The target is a coil containing protein from unclassified Caudoviricetes.

Target sequence: MKTSHKELLKQLSKDSHDYFEVTEGKHPELVEELNNLIQGEYVQLTINKRCYLVQQDTYDFVGYQTVTFTNLSTTKNLNLSDL

Starting minibinder sequence: SLQEILMLLISLKYRTMVARNHFLEALAAKGMSPNDPDNKAILDQFDALIAETQAVIDEAEAGDESKAAEIKAKLDNIEASLENIKKLAKAQFQ

The two are predicted to dock like this:
């Protein structure tokens, strides 16, 4: 994953601890990278020491694909620094 | 597993809440009223689905693995309902 994309995810996680989204309209390359990472229904990713459930979704009002990040209480995840 | 289902339910609750907020923002951007009967009905459906998702979360937290399949079926139904409500919401702007 590009360093600029890792920094963006860290900033988004800092801005909203519990939930945030990345949209195809704003960050198409990052959504593509995340889609390649998600090889099933979801992956778990650690960002800023928080575990996130990372899923694909559709934002139907503009037709954009989104990737959603939901904060969880688990310790088993991919670490963003290892990507 | 019931823990995995619980994680997906929590995500589904947030996704439903956020979809409701996006609908409200879209209405405001178009100068449309959330009190219009069609728009109110859509907001009520979002609210009902959020409440249903929370009830299933509570059931999953209290439950045992013997109920995992039943709770998974409720999760799948909630996901389908969210997609249907999103379609209704999108139709208000066409």
């Amino acid at each position: 994953m590009k360093t600029s994309h890792k920094e963006l995810l860290k900033q988004l996680s800092k801005d909203s601890h519990d939930y945030f989204e990345v949209t195809e309209g704003k960050h198409p390359e990052l959504v593509e990278e995340l889609n390649n990472l998600i090889q099933g229904e979801y992956v778990q990713l650690t960002i800023n020491k928080r575990c996130y459930l990372v899923q694909q979704d559709t934002y139907d009002f503009v037709g954009y694909q989104t990737v959603t990040f939901t904060n969880l209480s688990t310790t088993k995840n991919l670490n963003l620094s290892d990507l | 597993s019931l823990q995995e289902i619980l994680m997906l339910l929590i995500s589904l609750k947030y996704r439903t809440m956020v979809a409701r907020n996006h609908f409200l923002e879209a209405l405001a951007a178009k100068g449309m009223s959330p009190n219009d009967p069609d728009n109110k009905a859509i907001l009520d459906q979002f609210d009902a689905l959020i409440a249903e998702t929370q009830a299933v979360i509570d059931e999953a937290e209290a439950g045992d693995e013997s109920k995992a399949a039943e709770i998974k079926a409720k999760l799948d139904n909630i996901e389908a309902s969210l997609e249907n409500i999103k379609k209704l919401a999108k139709a208000q702007f066409q």

All structures and effects on binding described here are computed estimates, and none has been tested experimentally.

## Variant 1: V18M

Val18, in binder helix 1, rests against target Tyr19. In terms of binding, V18M is a predicted improvement over the starting design and is carried forward. Methionine keeps the same partner, while binder Arg15 gains a contact with target Thr68. The benefit may come from a small adjustment of the helix rather than from the methionine's bulk.

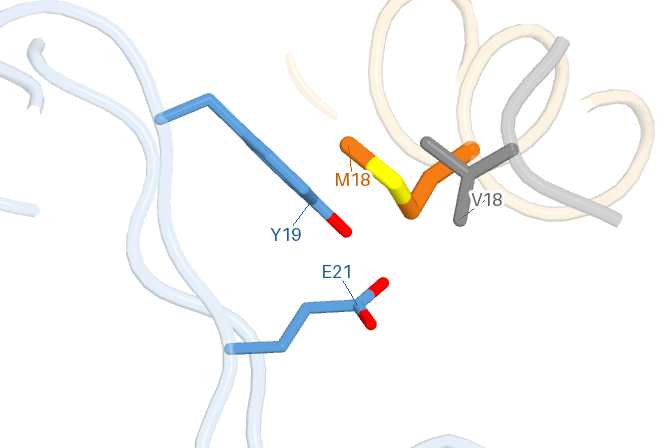
V18M beside target Tyr19 and Glu21, with the old side chain in gray, the new one in orange and target residues in blue. Each close-up shows one of several predicted models, with close polar atoms joined by dashes; a bond that most other predictions lack is treated as absent in the text.

## Variant 2: E4V and K86H

Binder Glu4 lies against target Tyr42 and hydrogen-bonds to it, while Lys86, in helix 3, forms a salt bridge with target Asp57 and a hydrogen bond to the Thr58 backbone. In this variant, predicted recognition of the target is poorer than in the best design so far. Val4 only grazes Tyr42, and His86 scarcely reaches target Asp60 and Phe61. Histidine, shorter and mostly uncharged, probably suits this acidic patch less well, although either mutation could be responsible.

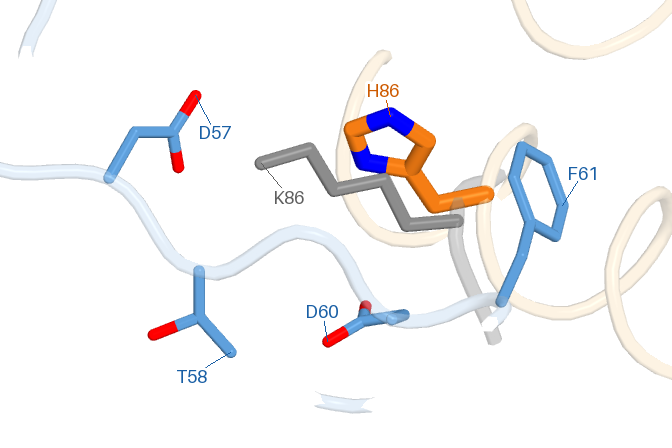
K86H with target Asp57, Thr58, Asp60 and Phe61.

## Variant 3: M7L

Met7, in binder helix 1, touches both Tyr42 and Leu72 of the target. As far as binding goes, M7L is predicted to be detrimental. Leucine retains only Leu72, suggesting that a branched side chain fits this site less well than a long, flexible one.

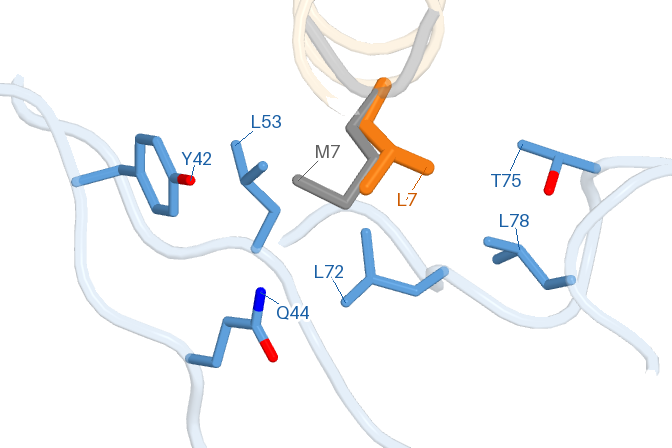
M7L among target residues including Tyr42, Leu53 and Leu72.

## Variant 4: H22F

His22, further along binder helix 1, hydrogen-bonds to target Glu21 and lies against Tyr59 and Phe61. Carrying H22F, the modelled complex appears less stable than that of the best design so far. Phenylalanine keeps both aromatic neighbours but cannot form the hydrogen bond, and binder Tyr14 and Arg15 lose contact with target Asp18 and Tyr19, respectively. A polar ring seems to seat the helix better.

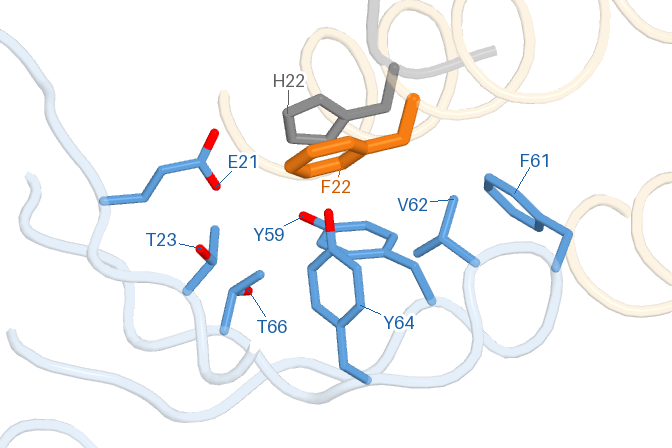
H22F among target residues including Glu21, Tyr59 and Phe61.

## Variant 5: S11Y and A89I

Binder Ser11 sits against target Thr70 and hydrogen-bonds to Gln55, while Ala89, in helix 3, touches target Phe61. The pair is a large step backward in predicted binding. No reliable bound arrangement emerges, so the new contacts are unknown. Both mutations enlarge small interface residues, making crowding a plausible cause.

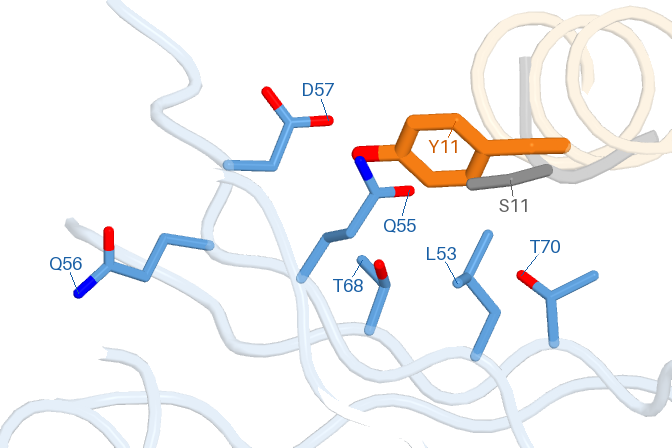
S11Y among target residues including Gln55, Thr68 and Thr70.

## Variant 6: E4Y and M7I

Binder Glu4 and Met7 both touch target Tyr42, and Met7 also reaches Leu72. With E4Y and M7I, recognition of the target is expected to be poorer. Tyr4 meets target Leu83 instead, and Ile7 keeps only Leu72. Binder Leu8, Arg15 and Lys90 also lose contacts with target Tyr42, Thr68 and Phe61, respectively, suggesting that the whole binder shifts.

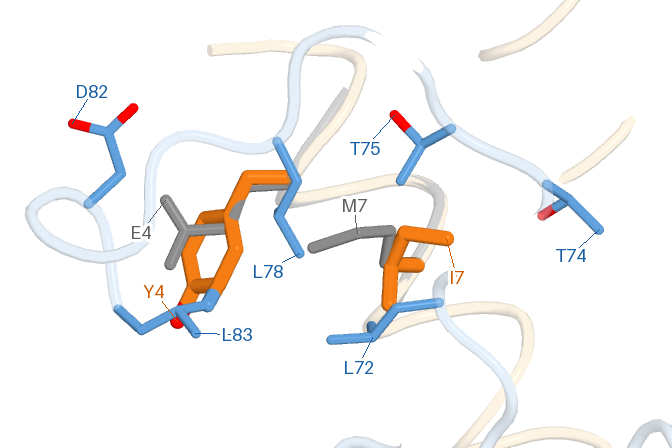
M7I and E4Y near target Leu72, Leu78 and Leu83, with the old binder superimposed on the new pose.

## Variant 7: M18E

Binder Met18 rests against target Tyr19. For binding, M18E is predicted to be neutral, and methionine stays. Glutamate keeps Tyr19 and also touches target Glu21, a like charge. The added contact may offset the repulsion, or the position may simply be tolerant.

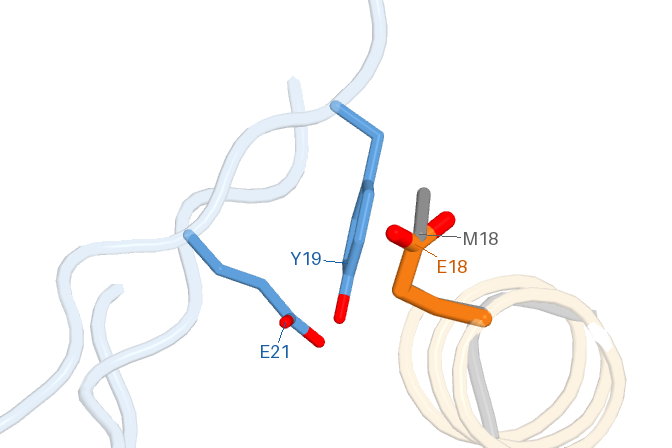
M18E with target Tyr19 and Glu21.

## Variant 8: M7R and Y14W

Binder Met7 bridges target Tyr42 and Leu72, while Tyr14, also in helix 1, covers target Asp18, Tyr19 and Thr70. Carrying M7R and Y14W, the modelled complex appears about as stable as that of the best design so far, and neither is retained. Arg7 keeps only Leu72, and Trp14 gives up Thr70. Losing Tyr42 at position 7 is thus not always costly; arginine's flexible stem or tryptophan's broad ring may compensate.

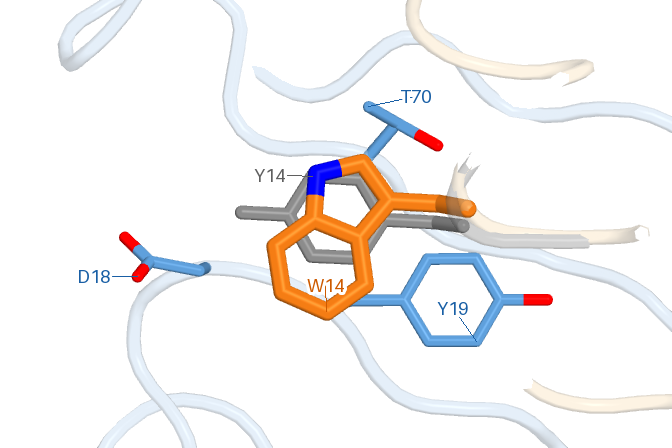
Y14W with target Asp18, Tyr19 and Thr70.

## Variant 9: E4D and F93K

Binder Glu4 hydrogen-bonds to target Tyr42, and Phe93, at the end of helix 3, touches target Phe61. Together, E4D and F93K are neither a gain nor a loss in predicted binding, and are set aside. The shorter Asp4 hardly reaches Tyr42, whereas Lys93 stays against Phe61 and adds a hydrogen bond to its backbone. The two effects may cancel, or both may be small.

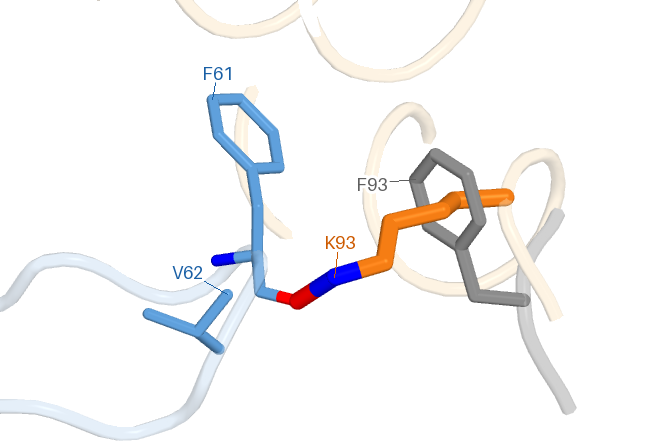
F93K with target Phe61 and Val62.

## Variant 10: R15N and F46M

Arg15, midway along binder helix 1, forms a salt bridge with target Asp57 and touches Tyr19 and Thr68. Phe46, in helix 2, only brushes target Phe61. In this variant, predicted recognition is far poorer. Asn15 makes just a hydrogen bond to Tyr19, Met46 has no lasting target contact, and binder Tyr14 loses target Asp18. The loss of arginine's charge and reach is the likelier cause, although F46M could also disturb the binder's fold.

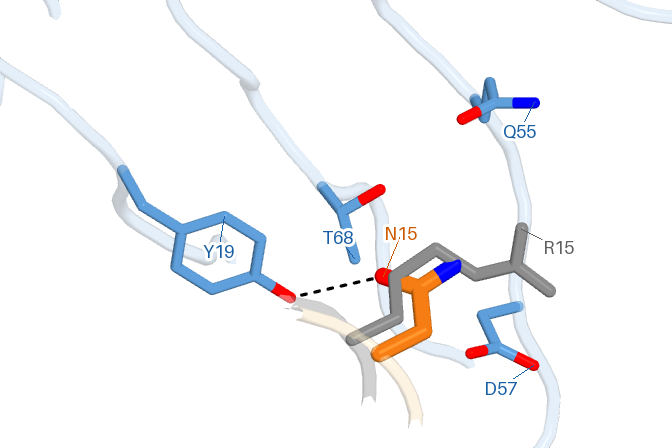
R15N with target Tyr19, Gln55, Asp57 and Thr68.

## Variant 11: E4F and Y14M

Binder Glu4 hydrogen-bonds to target Tyr42, and Tyr14 spans target Asp18, Tyr19 and Thr70. As far as binding goes, E4F with Y14M is expected to be detrimental. Phe4 touches Tyr42 without a hydrogen bond, and Met14 keeps only Tyr19, which binder Arg15 no longer contacts. Methionine probably covers this surface less well than a ring, though its effect cannot be separated from that of E4F.

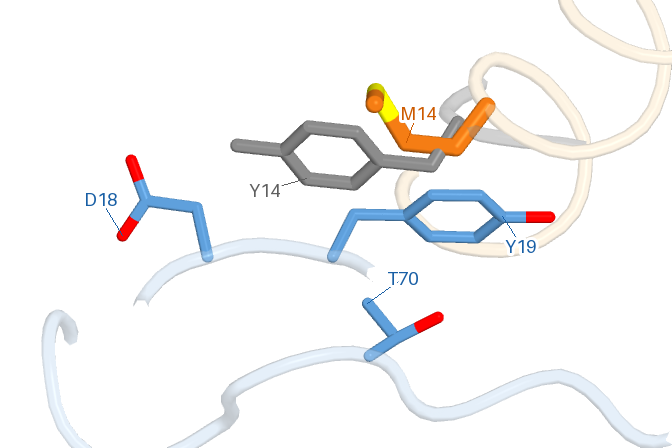
Y14M with target Asp18, Tyr19 and Thr70.

## Variant 12: M18A and A91G

Binder Met18 touches target Tyr19, while Ala91, in helix 3, has no persistent target contact. Carrying M18A and A91G, the modelled complex appears more stable, and this becomes the best design so far. Ala18 still reaches Tyr19, and Gly91 remains off the interface. The contacts do not explain the gain, but position 18 seems not to need a long side chain.

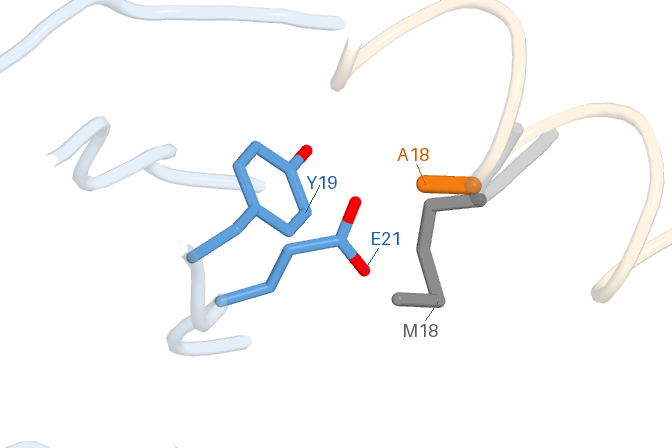
M18A with target Tyr19 and Glu21.

## Variant 13: I5V and S11A

Binder Ile5, in helix 1, makes no steady contact with the target, whereas Ser11 touches target Thr70 and hydrogen-bonds to Gln55. In terms of binding, the pair is a predicted improvement, and both mutations are kept. Val5 stays out of contact, and Ala11 retains Thr70 without the hydrogen bond. A small nonpolar group may fit here better than a hydroxyl that must shed water, although I5V could contribute indirectly.

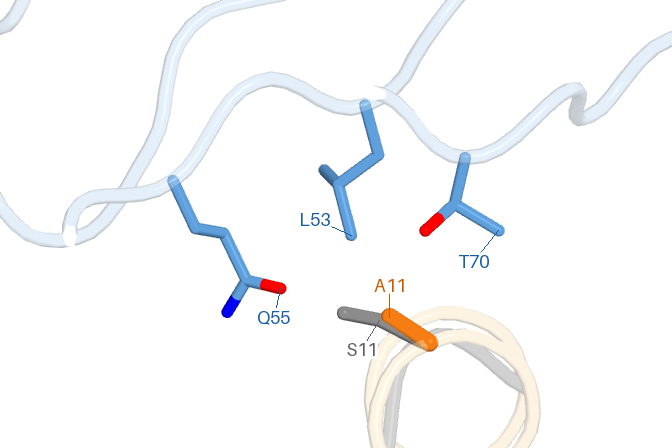
S11A with target Leu53, Gln55 and Thr70.

## Variant 14: A26G

Ala26, late in binder helix 1, does not consistently touch the target. In the A26G variant, predicted recognition is about equal to that of the best design so far, and alanine stays. Glycine makes no contact either. Binder His22 loses a hydrogen bond, here to target Tyr59, which apparently matters little.

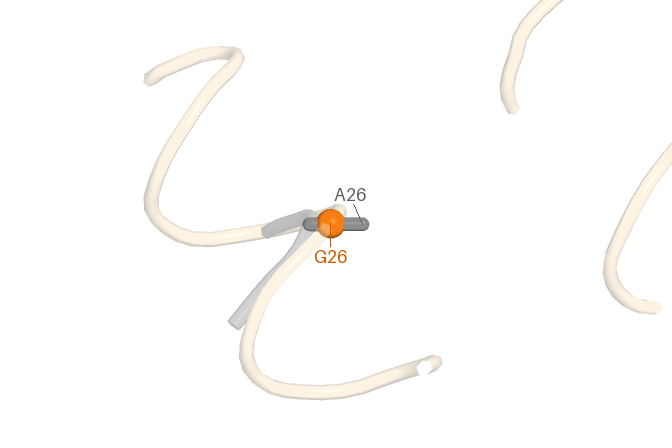
A26G, with no target residue close enough to be drawn.

## Variant 15: A19F

Ala19, in binder helix 1, just grazes target Phe61. For binding, A19F is computed to be neutral and is not adopted. The new ring lies against target Tyr59 and Phe61, while binder His22 loses its hydrogen bond to Tyr59. There seems to be room for a large residue, but little reward for aromatic packing.

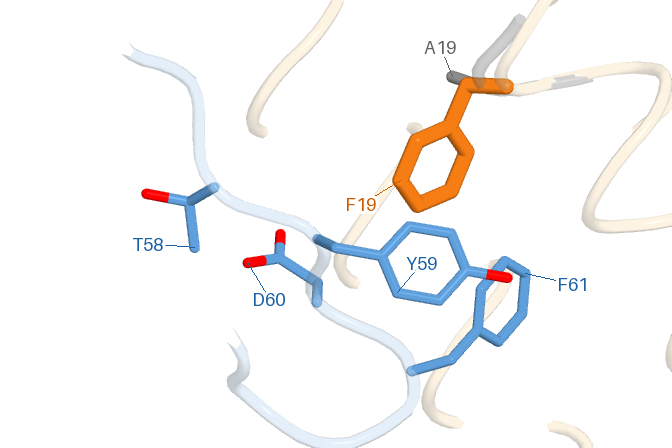
A19F with target Thr58, Tyr59, Asp60 and Phe61.

## Variant 16: L8N and K90D

Leu8, in binder helix 1, touches target Tyr42. Lys90, in helix 3, lies against target Asp60 and Phe61 and hydrogen-bonds to the Asp60 backbone. Carrying L8N and K90D, the modelled complex appears less stable. Asn8 only skims target Tyr42 and Leu53, and binder Glu4 loses its packing with Tyr42. Asp90 hydrogen-bonds to the Phe61 backbone but places a negative charge beside Asp60. Weaker hydrophobic contact and charge repulsion may both contribute.

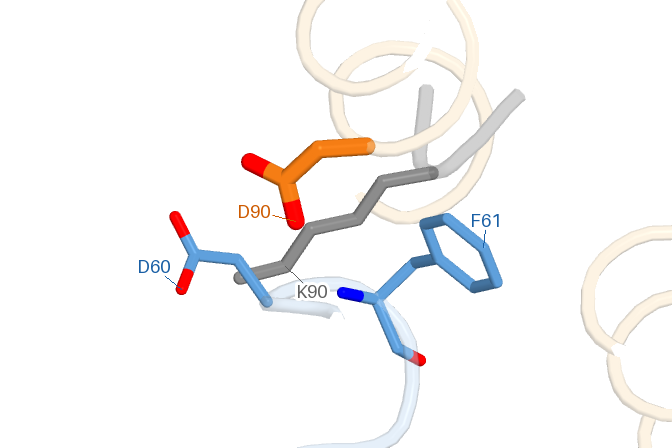
K90D with target Asp60 and Phe61.

## Variant 17: A11N and E61I

Binder Ala11 sits against target Thr70, and Glu61, in helix 2, touches and hydrogen-bonds to target Asn77. The pair is a large step backward in predicted binding. Asn11 touches target Leu53 and hydrogen-bonds to Thr68 and Thr70, while Ile61 stays against Asn77 without a hydrogen bond. The new bonds may not repay the cost of fitting a larger polar group into a tight site. This agrees with the S11Y variant, though both include a second mutation.

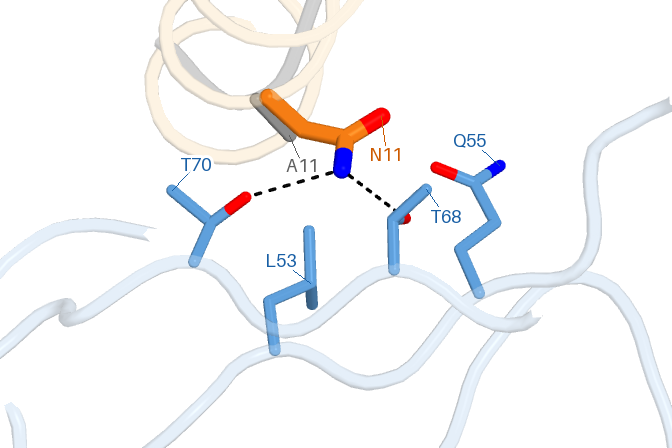
A11N with target Leu53, Gln55, Thr68 and Thr70.

## Variant 18: I10V and A19K

In binder helix 1, Ile10 touches target Thr75, and Ala19 just grazes target Phe61. With I10V and A19K, predicted recognition is improved, and both are carried forward. Val10 has only marginal contact with target Thr70 and Thr75, but Lys19 forms salt bridges with target Asp57 and Asp60 and hydrogen-bonds to the Thr58 backbone. Binder Lys86 also pairs with Asp60, Glu25 replaces His22 in hydrogen-bonding to target Tyr59, and Glu61 loses its bond to target Asn77. Charge complementarity is the likeliest explanation, particularly as phenylalanine at position 19 brings no gain, but A19K is not tested alone.

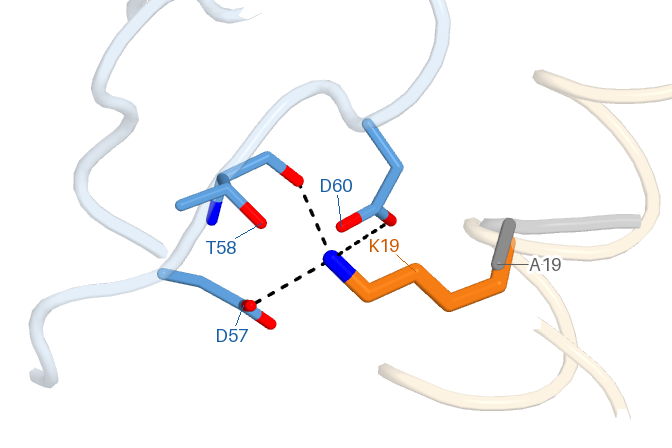
A19K with target Asp57, Thr58 and Asp60.

## Variant 19: E25A and K90S

Glu25, in binder helix 1, hydrogen-bonds to target Tyr59, and Lys90 lies against target Asp60 and Phe61. As far as binding goes, E25A with K90S is predicted to be neutral, and neither is kept. Ala25 and Ser90 only brush Tyr59 and Phe61, respectively, while binder His22 gains a hydrogen bond to the Asp60 backbone. The lost contacts appear dispensable or readily replaced.

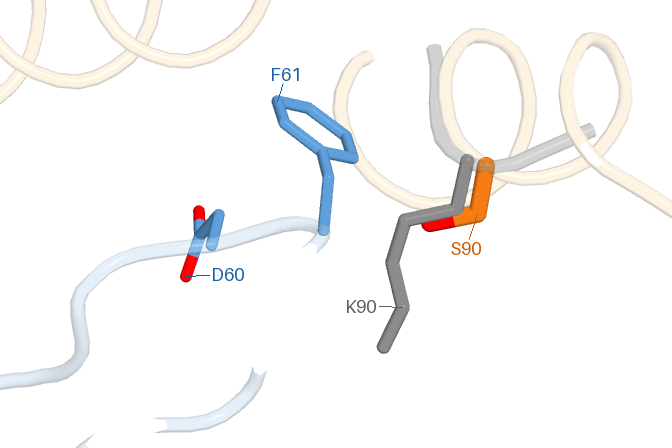
K90S with target Asp60 and Phe61.

## What the target favors

The best design overall is variant 18, which carries I5V, I10V, S11A, V18A, A19K and A91G. It is predicted to bind far better than the starting design, with a confidently modelled interface.

Final sequence: SLQEVLMLLVALKYRTMAKRNHFLEALAAKGMSPNDPDNKAILDQFDALIAETQAVIDEAEAGDESKAAEIKAKLDNIEASLENIKKLAKGQFQ

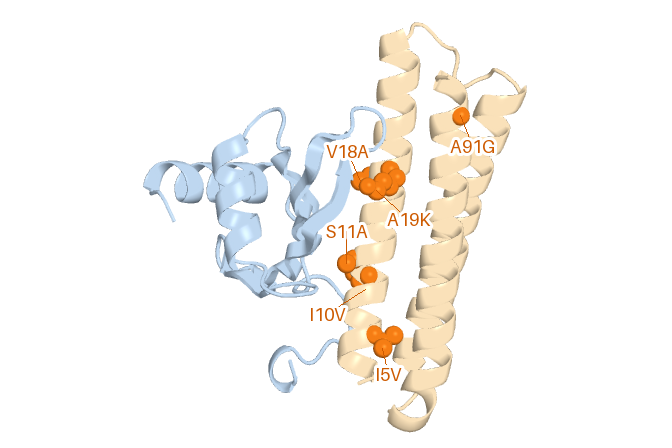
The final complex, with the target in pale blue, the binder in pale orange and side chains that differ from the start as orange spheres.

The predictions favor a binder whose helix 1 carries most of the interface, with positive charge facing the target's acidic patch: Arg15 toward Asp57, Lys19 between Asp57 and Asp60, and Lys86 from helix 3 toward Asp60. Near target Tyr42 and Leu72, they favor a flexible Met7, a hydrophobic Leu8 and an acidic residue at position 4. Binder position 11 seems to need a very small side chain against target Thr70, and position 14 an aromatic ring over target Asp18 and Tyr19. Alanine suffices at binder position 18, while His22 offers both a ring and hydrogen bonding beside target Glu21, Tyr59 and Phe61. Binder positions 25, 26, 90 and 93 appear more tolerant.

The predictions argue against enlarging binder position 11, removing the charge at 15 or 86, and placing branched residues at 7, hydrophobic ones at 4, phenylalanine at 22 or an acid at 90. Apart from M7L and H22F, these cautions rest on paired mutations and are correspondingly less certain.